# Reshaping an antibody interface on a HET-domain protein

The surface this antibody covers is largely helical, with exposed aromatic and aliphatic side chains beside a pair of arginines and a tryptophan-bearing loop. It belongs to a HET-domain-containing protein from the fungal order Helotiales. The binder is an antibody Fv, made of heavy and light variable domains, and residues are numbered sequentially along each chain rather than by an antibody convention.

Target sequence: MRLLQYNNDGELSLTKDFIGDEIPKYTVLSHTWGADTEEVTYRDLINSTGKSKVGYEKIRFCGGQARRDDLHNFWVDTCCINKSSDRELSEAINSMFRWYRKAAKCYVYLTDVSTNDQIDLSLQPWEAAFGNSRWFTRGWTLQELIAPLSVEFFYSNGNRLGDKKSLEGQLHKITGIPVSALQSSPLSEFSFDERIS

Starting antibody: VH: EVQLVESGGGLVQPGGSLRLSCAASGFNFSLYPMSWVRQAPGKGLEWVANIFPLVSKTYYLDSLKGRFTISRDNAKNSLYLQMNSLRAEDTAVYYCARQLPFQSDALDPWGQGTLVTVSS VL: DIQMTQSPSSLSASVGDRVTITCRASQGIDSDLAWYQQKPGKAPKLLLYAADSLQSGVPSRFSGSGSGTDFTLTISSLQPEDFATYYCQQDYGLPWTFGQGTKVEIK

At the start, the heavy chain's complementarity-determining regions (CDRs) cover the hydrophobic part of the site, including target Trp33, Ile93, Trp140 and Leu142. The light chain faces the more polar part, around target Asp36, Arg134 and Arg138.

All structures and changes in binding described here are computed from modelled interfaces, not measured. Each mutant is built on the running best, initially the starting antibody, and compared with it.

## Heavy Lys57 to Tyr

Swapping heavy Lys57 to Tyr lowers predicted affinity. The lysine, in CDR-H2, lies against target Leu142 and Thr175, presumably using the hydrocarbon stretch of its side chain. The model cannot place the mutant reliably, so the tyrosine's contacts are unknown. A broad, rigid ring may fit poorly where a slender chain can bend. The starting antibody remains the running best.

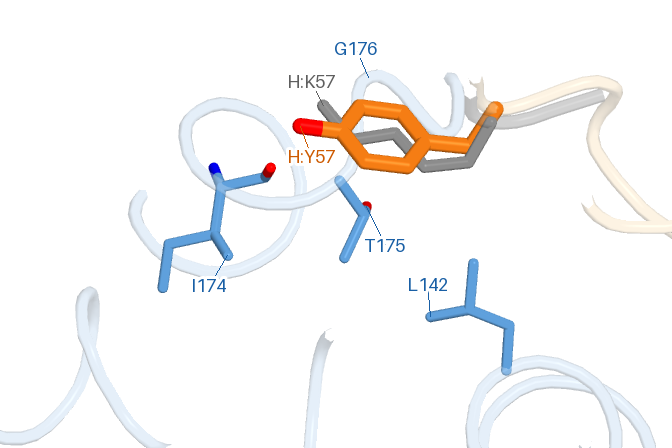
Heavy Lys57 to Tyr is laid onto the earlier pose near target Leu142 and Thr175, with the old side chain gray, the new one orange and target residues blue. Throughout, dashed lines are the polar contacts of just the one model drawn; some don't hold up in repeat predictions, and the text doesn't count them.

## Light Asp91 to Trp

With light Asp91 changed to Trp, predicted affinity is higher. This CDR-L3 aspartate forms a salt bridge with target Arg138 and hydrogen-bonds to it through its backbone, whereas the tryptophan only grazes that arginine. The contacts do not explain the gain, although it suggests that this salt bridge is dispensable. The mutant becomes the running best, and light Trp91 is carried forward.

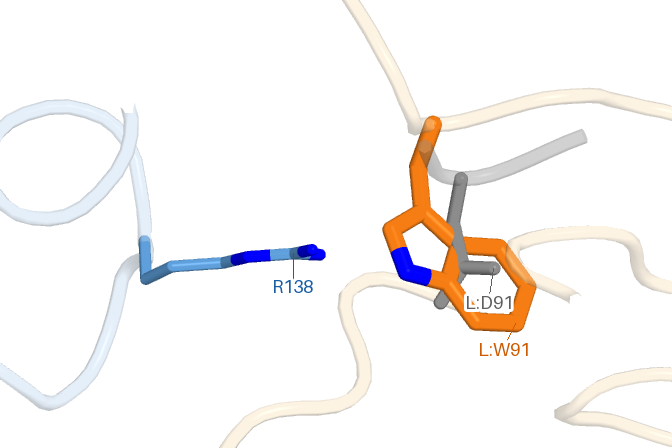
Light Asp91 to Trp is shown beside target Arg138.

## Heavy Lys57 to Asp

Predicted affinity is much lower when heavy Lys57 becomes Asp. The lysine's contacts with target Leu142 and Thr175 have no dependable counterpart, because the mutant's position is uncertain. Aspartate has little hydrocarbon to offer and holds its charge close to the backbone, plausibly a poor match for a leucine neighbour. Heavy Lys57 stays.

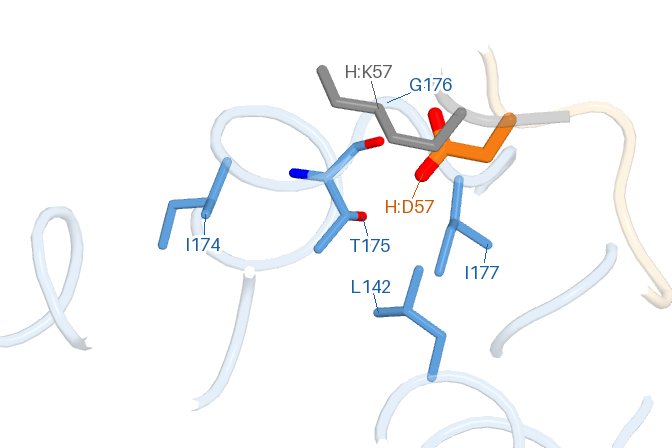
Heavy Lys57 to Asp is shown with target Leu142, Thr175 and Ile177.

## Heavy Tyr32 to Thr and light Ser31 to Gln

Combining heavy Tyr32 to Thr with light Ser31 to Gln gives lower predicted affinity. In the running best, the CDR-H1 tyrosine rests on target Ile93 and Trp140, and the CDR-L1 serine meets target Ala35. No trustworthy arrangement emerges for the mutant. Threonine may be too small to replace the ring, or glutamine too long for the serine's place, but the two effects cannot be separated. Neither swap is kept.

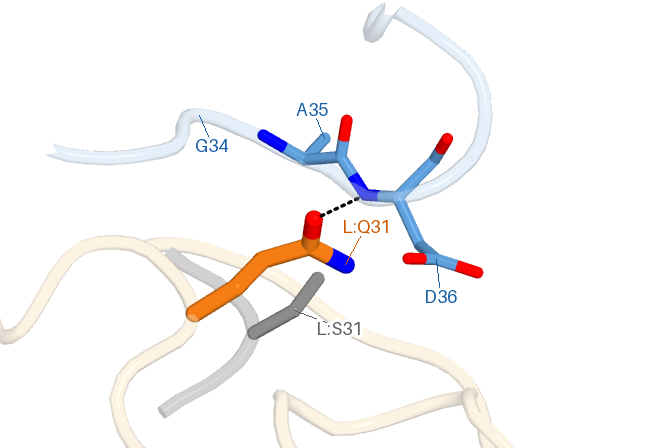
Light Ser31 to Gln, one of the paired swaps, is shown near target Gly34, Ala35 and Asp36.

## Heavy Phe102 to Ile

The heavy Phe102 to Ile mutant has lower predicted affinity. From CDR-H3, the phenylalanine reaches into a hydrophobic cluster of target Trp33, Ile81, Leu89, Ile93 and Met96. The mutant's binding geometry is unresolved. Isoleucine is also hydrophobic, but it is shorter and branches next to the backbone, so it may lack the necessary reach or shape. The running best keeps its phenylalanine.

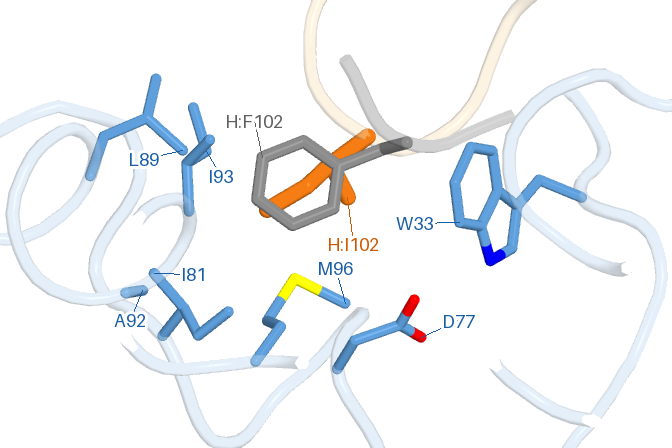
Heavy Phe102 to Ile is shown among target Trp33, Ile81, Leu89, Ile93 and Met96.

## Heavy Phe52 to Asp

Replacing heavy Phe52 with Asp makes predicted affinity far lower. In the running best, this CDR-H2 ring lies across target Thr137, Arg138, Gly139 and Leu142. The model finds no convincing placement for the mutant. An acid might seem suited to the nearby arginine, but it probably cannot make up for losing a flat surface that covers this whole stretch. The swap is dropped.

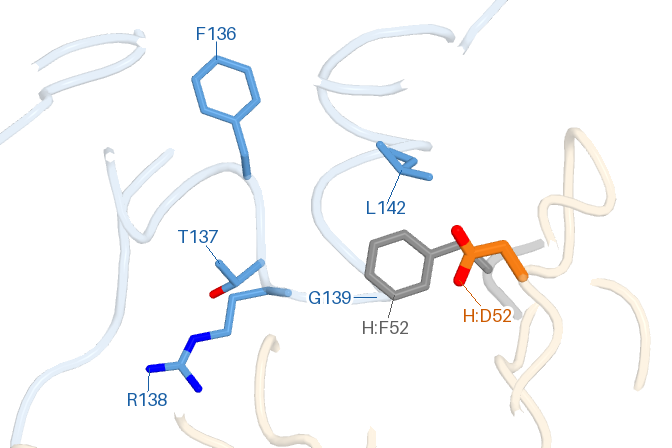
Heavy Phe52 to Asp is shown with target Thr137, Arg138, Gly139 and Leu142.

## Light Tyr92 to Pro

Changing light Tyr92 to Pro leaves predicted affinity lower. The CDR-L3 tyrosine leans on target Arg134, a common pairing of an aromatic ring with a cationic side chain. Proline removes the ring and restricts the loop's backbone. Either could matter, and the mutant is modelled too uncertainly to tell which. Light Tyr92 is retained.

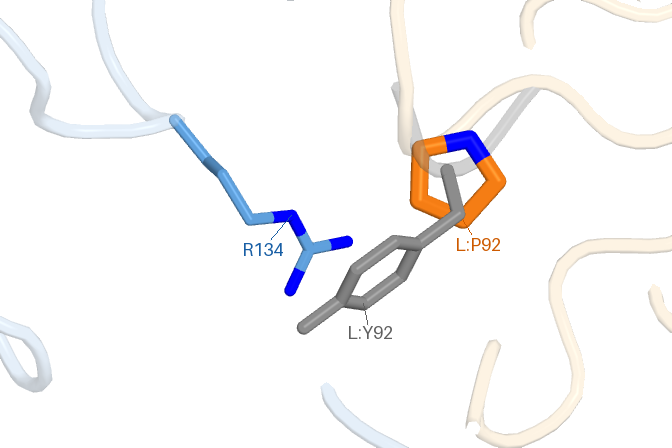
Light Tyr92 to Pro is laid onto the earlier pose beside target Arg134.

## Heavy Leu31 to Asp

For heavy Leu31 to Asp, predicted affinity is far lower. The CDR-H1 leucine only brushes target Ile93, Trp140 and Gln143, and the mutant has no reliable docked position. Such slight contacts hardly account for so large a loss. One possibility is that a charge near this mostly nonpolar patch loses water without gaining a partner. The running best is unchanged.

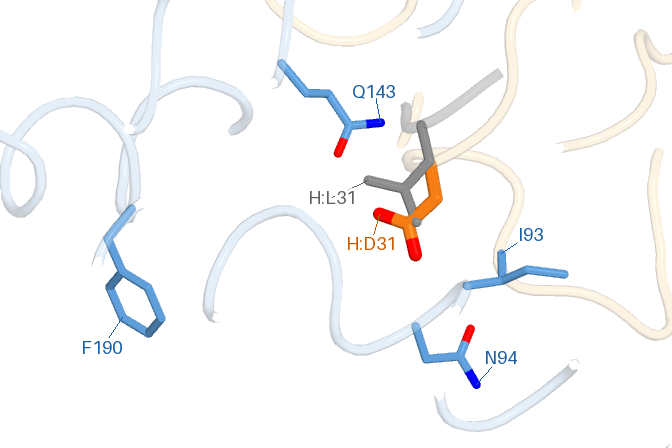
Heavy Leu31 to Asp is shown near target Ile93, Asn94, Gln143 and Phe190.

## Heavy Leu54 to Ile and heavy Lys57 to Val

Together, heavy Leu54 to Ile and heavy Lys57 to Val raise predicted affinity. In CDR-H2, the isoleucine keeps the leucine's contacts with target Phe97 and Gln143 but gives up Ile146. The valine still meets target Leu142 and trades Thr175 for Ile177. Elsewhere, light Trp91 settles against target Arg138, and light Leu94 against target Thr137.

A compact, nonpolar side chain plausibly suits the surface around target Leu142 and Ile177, which would fit the losses with bulky tyrosine and charged aspartate at heavy position 57. Neither swap is tested alone, however, so the credit belongs to the pair. Both enter the running best.

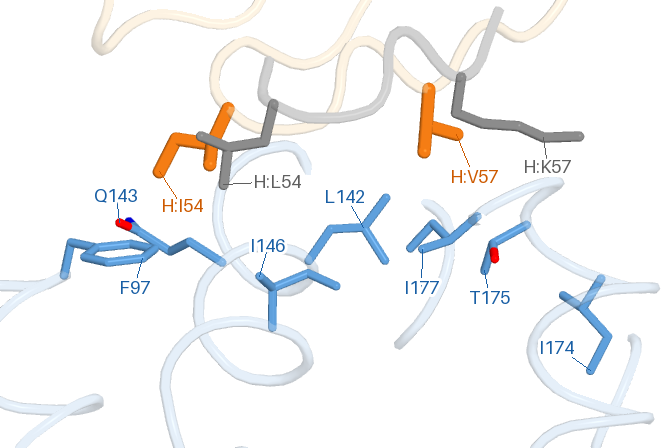
Heavy Leu54 to Ile and heavy Lys57 to Val are shown with target Phe97, Leu142, Gln143 and Ile177.

## Heavy Phe102 to Met and light Ser31 to Arg

Predicted affinity is lower for the mutant carrying heavy Phe102 to Met and light Ser31 to Arg. The methionine keeps target Trp33 and Met96 and meets Asp77, but loses Ile81, Leu89 and Ile93. The arginine, like the serine, lies against target Ala35.

Other contacts shift too. Heavy Ile54 reaches target Ile146, and heavy Gln103 hydrogen-bonds to the backbone of target Trp33. Meanwhile heavy Phe52 and light Trp91 lose their packing on target Arg138, and light Leu94 leaves target Thr137. This mutant alone cannot show which swap is responsible, and neither is adopted.

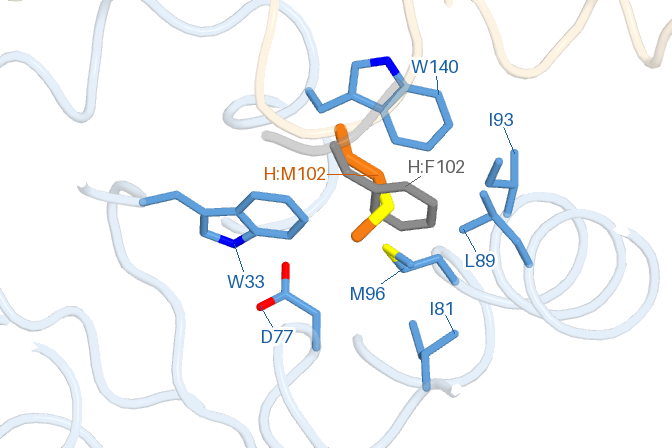
Heavy Phe102 to Met, one of the paired swaps, is shown with target Trp33, Asp77 and Met96.

## Heavy Phe102 to Met and light Asp30 to Ser

Pairing heavy Phe102 to Met with light Asp30 to Ser leaves predicted affinity about the same. The methionine again exchanges part of the phenylalanine's hydrophobic cluster for target Asp77, while keeping Trp33 and Met96. In CDR-L1, the aspartate's salt bridge with target Arg134 disappears, and the serine finds no lasting partner. That bridge may be worth little, as is common for charge pairs exposed to water. The running best stands.

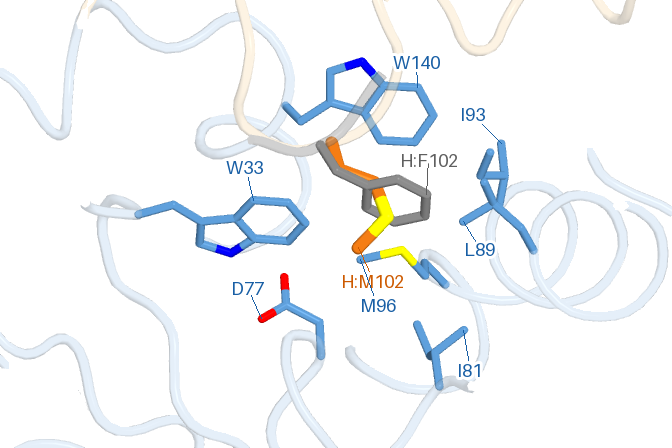
Heavy Phe102 to Met, here paired with a light-chain swap, is shown near target Trp33, Asp77 and Met96.

## Heavy Phe102 to Met

On its own, heavy Phe102 to Met leaves predicted affinity essentially unchanged. The methionine touches target Trp33, Leu89 and Met96, giving up the phenylalanine's contacts with Ile81 and Ile93. Its long, flexible chain may enter the cluster in a way that isoleucine cannot, so an aromatic ring seems unnecessary. The result also points to light Ser31 to Arg as the likelier cause of the loss in that earlier pair. With no gain, the running best keeps heavy Phe102.

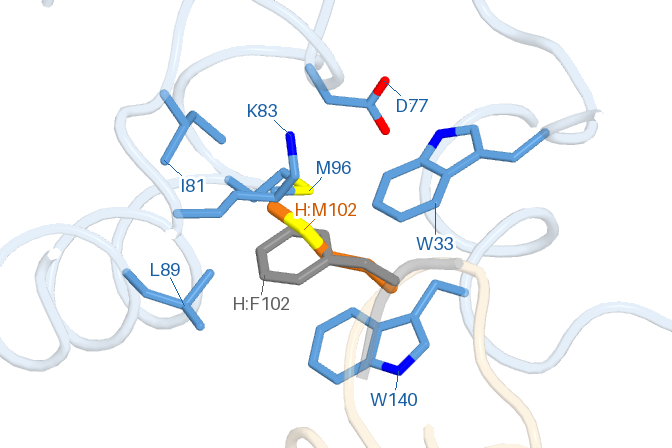
Heavy Phe102 to Met is shown among target Trp33, Ile81, Leu89 and Met96.

## Heavy Leu100 to Gly

Trimming heavy Leu100 to Gly gives higher predicted affinity. Both residues make only glancing contact with target Trp140, and the differences lie elsewhere. Heavy Phe102 gains a backbone-to-backbone hydrogen bond with that tryptophan. Heavy Gln103 now lies against target Thr32 and hydrogen-bonds to the backbone of target Trp33. In exchange, heavy Asp105 stops packing on target Arg138, and light Ser53 loses its hydrogen bond to target Asp36.

Glycine allows backbone angles that other residues resist, so it may let CDR-H3 settle more favorably onto the target. This mutant becomes the running best.

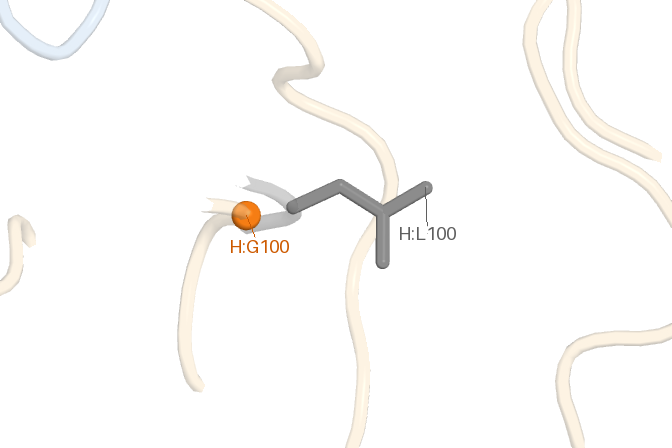
Heavy Leu100 to Gly is shown with no target residue close enough to be drawn.

## Heavy Phe102 to Met and heavy Ser104 to Arg

Predicted affinity is higher when heavy Phe102 to Met is joined by heavy Ser104 to Arg. The methionine retains target Trp33, Ile81, Leu89 and Met96, but not the contact with Ile93 or the backbone hydrogen bond with Trp140. The CDR-H3 serine has no consistent target contact, whereas the arginine lies against target Trp33, possibly allowing a cation–π interaction.

Methionine alone is neutral in the earlier background, which hints that the arginine helps. The loop now contains heavy Gly100, though, and neither swap is isolated in that setting. Both are carried into the running best.

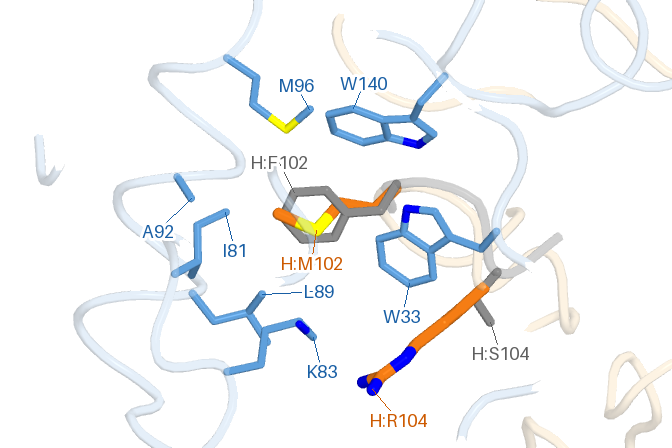
Heavy Phe102 to Met and heavy Ser104 to Arg are shown with target Trp33, Ile81, Leu89 and Met96.

## Light Ser31 to Arg

Made alone, light Ser31 to Arg gives much lower predicted affinity. The serine skims target Ala35 and Asp36, while the arginine presses against Ala35 without forming a salt bridge to Asp36. Light Ser53 regains its hydrogen bond to target Asp36, but heavy Phe52 loses target Thr137, heavy Arg104 loses target Trp33, and light Asp30 loses target Ala35.

A long side chain here may nudge the antibody out of register, consistent with the losses in both earlier mutants that enlarge this residue. Light Ser31 stays.

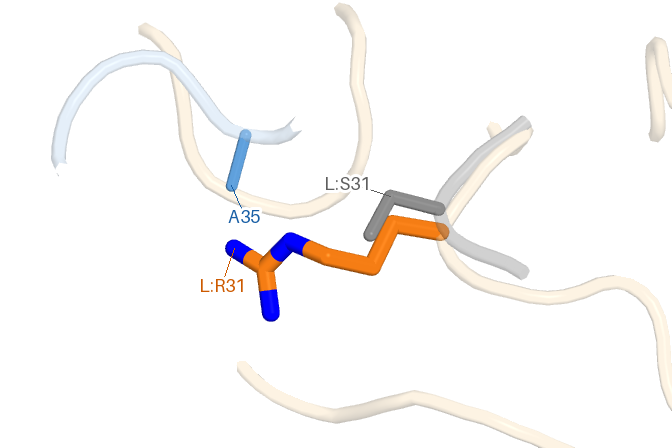
Light Ser31 to Arg is shown beside target Ala35, with the old binder laid onto the new pose.

## The resulting antibody

The overall best carries light Asp91 to Trp and the heavy-chain swaps Leu54 to Ile, Lys57 to Val, Leu100 to Gly, Phe102 to Met and Ser104 to Arg. Its predicted affinity is far higher than that of the starting antibody, and its interface is modelled with confidence.

Final antibody: VH: EVQLVESGGGLVQPGGSLRLSCAASGFNFSLYPMSWVRQAPGKGLEWVANIFPIVSVTYYLDSLKGRFTISRDNAKNSLYLQMNSLRAEDTAVYYCARQGPMQRDALDPWGQGTLVTVSS VL: DIQMTQSPSSLSASVGDRVTITCRASQGIDSDLAWYQQKPGKAPKLLLYAADSLQSGVPSRFSGSGSGTDFTLTISSLQPEDFATYYCQQWYGLPWTFGQGTKVEIK

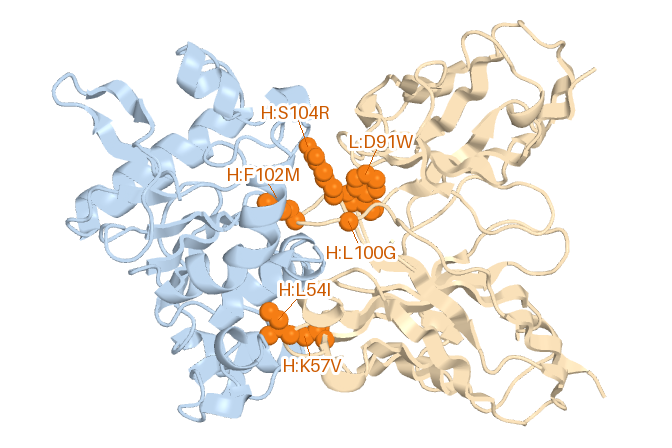
The whole final complex is shown with the target pale blue, the binder pale orange and the side chains that differ from the start as orange spheres.

## What this target wants from a binder

The predictions favor an interface carried mainly by the heavy chain. In CDR-H3, they favor phenylalanine or methionine at position 102 to reach the cluster around target Trp33, Leu89 and Met96. Glycine at heavy 100 appears to help its neighbours, including heavy Gln103, engage the target backbone. Arginine at heavy 104, alongside methionine at 102, adds cover over target Trp33.

In CDR-H2, the favored set is phenylalanine at 52 with isoleucine at 54 and valine at 57, covering the surface around target Phe97, Leu142 and Ile177. In CDR-H1, leucine at 31 and tyrosine at 32 are best left beside target Trp140, although the tyrosine is tested only in a pair.

On the light chain, the predictions favor a small residue at 31, tryptophan at 91 and tyrosine at 92 against target Arg134. The salt bridges from light 30 and 91 appear expendable, while the one from light Asp32 to target Arg138 persists untested.

The predictions argue against aspartate at heavy 31, 52 or 57, tyrosine at heavy 57, isoleucine at heavy 102, proline at light 92 and arginine at light 31. Across this site, they favor well-fitted nonpolar packing over charges placed without a clear partner.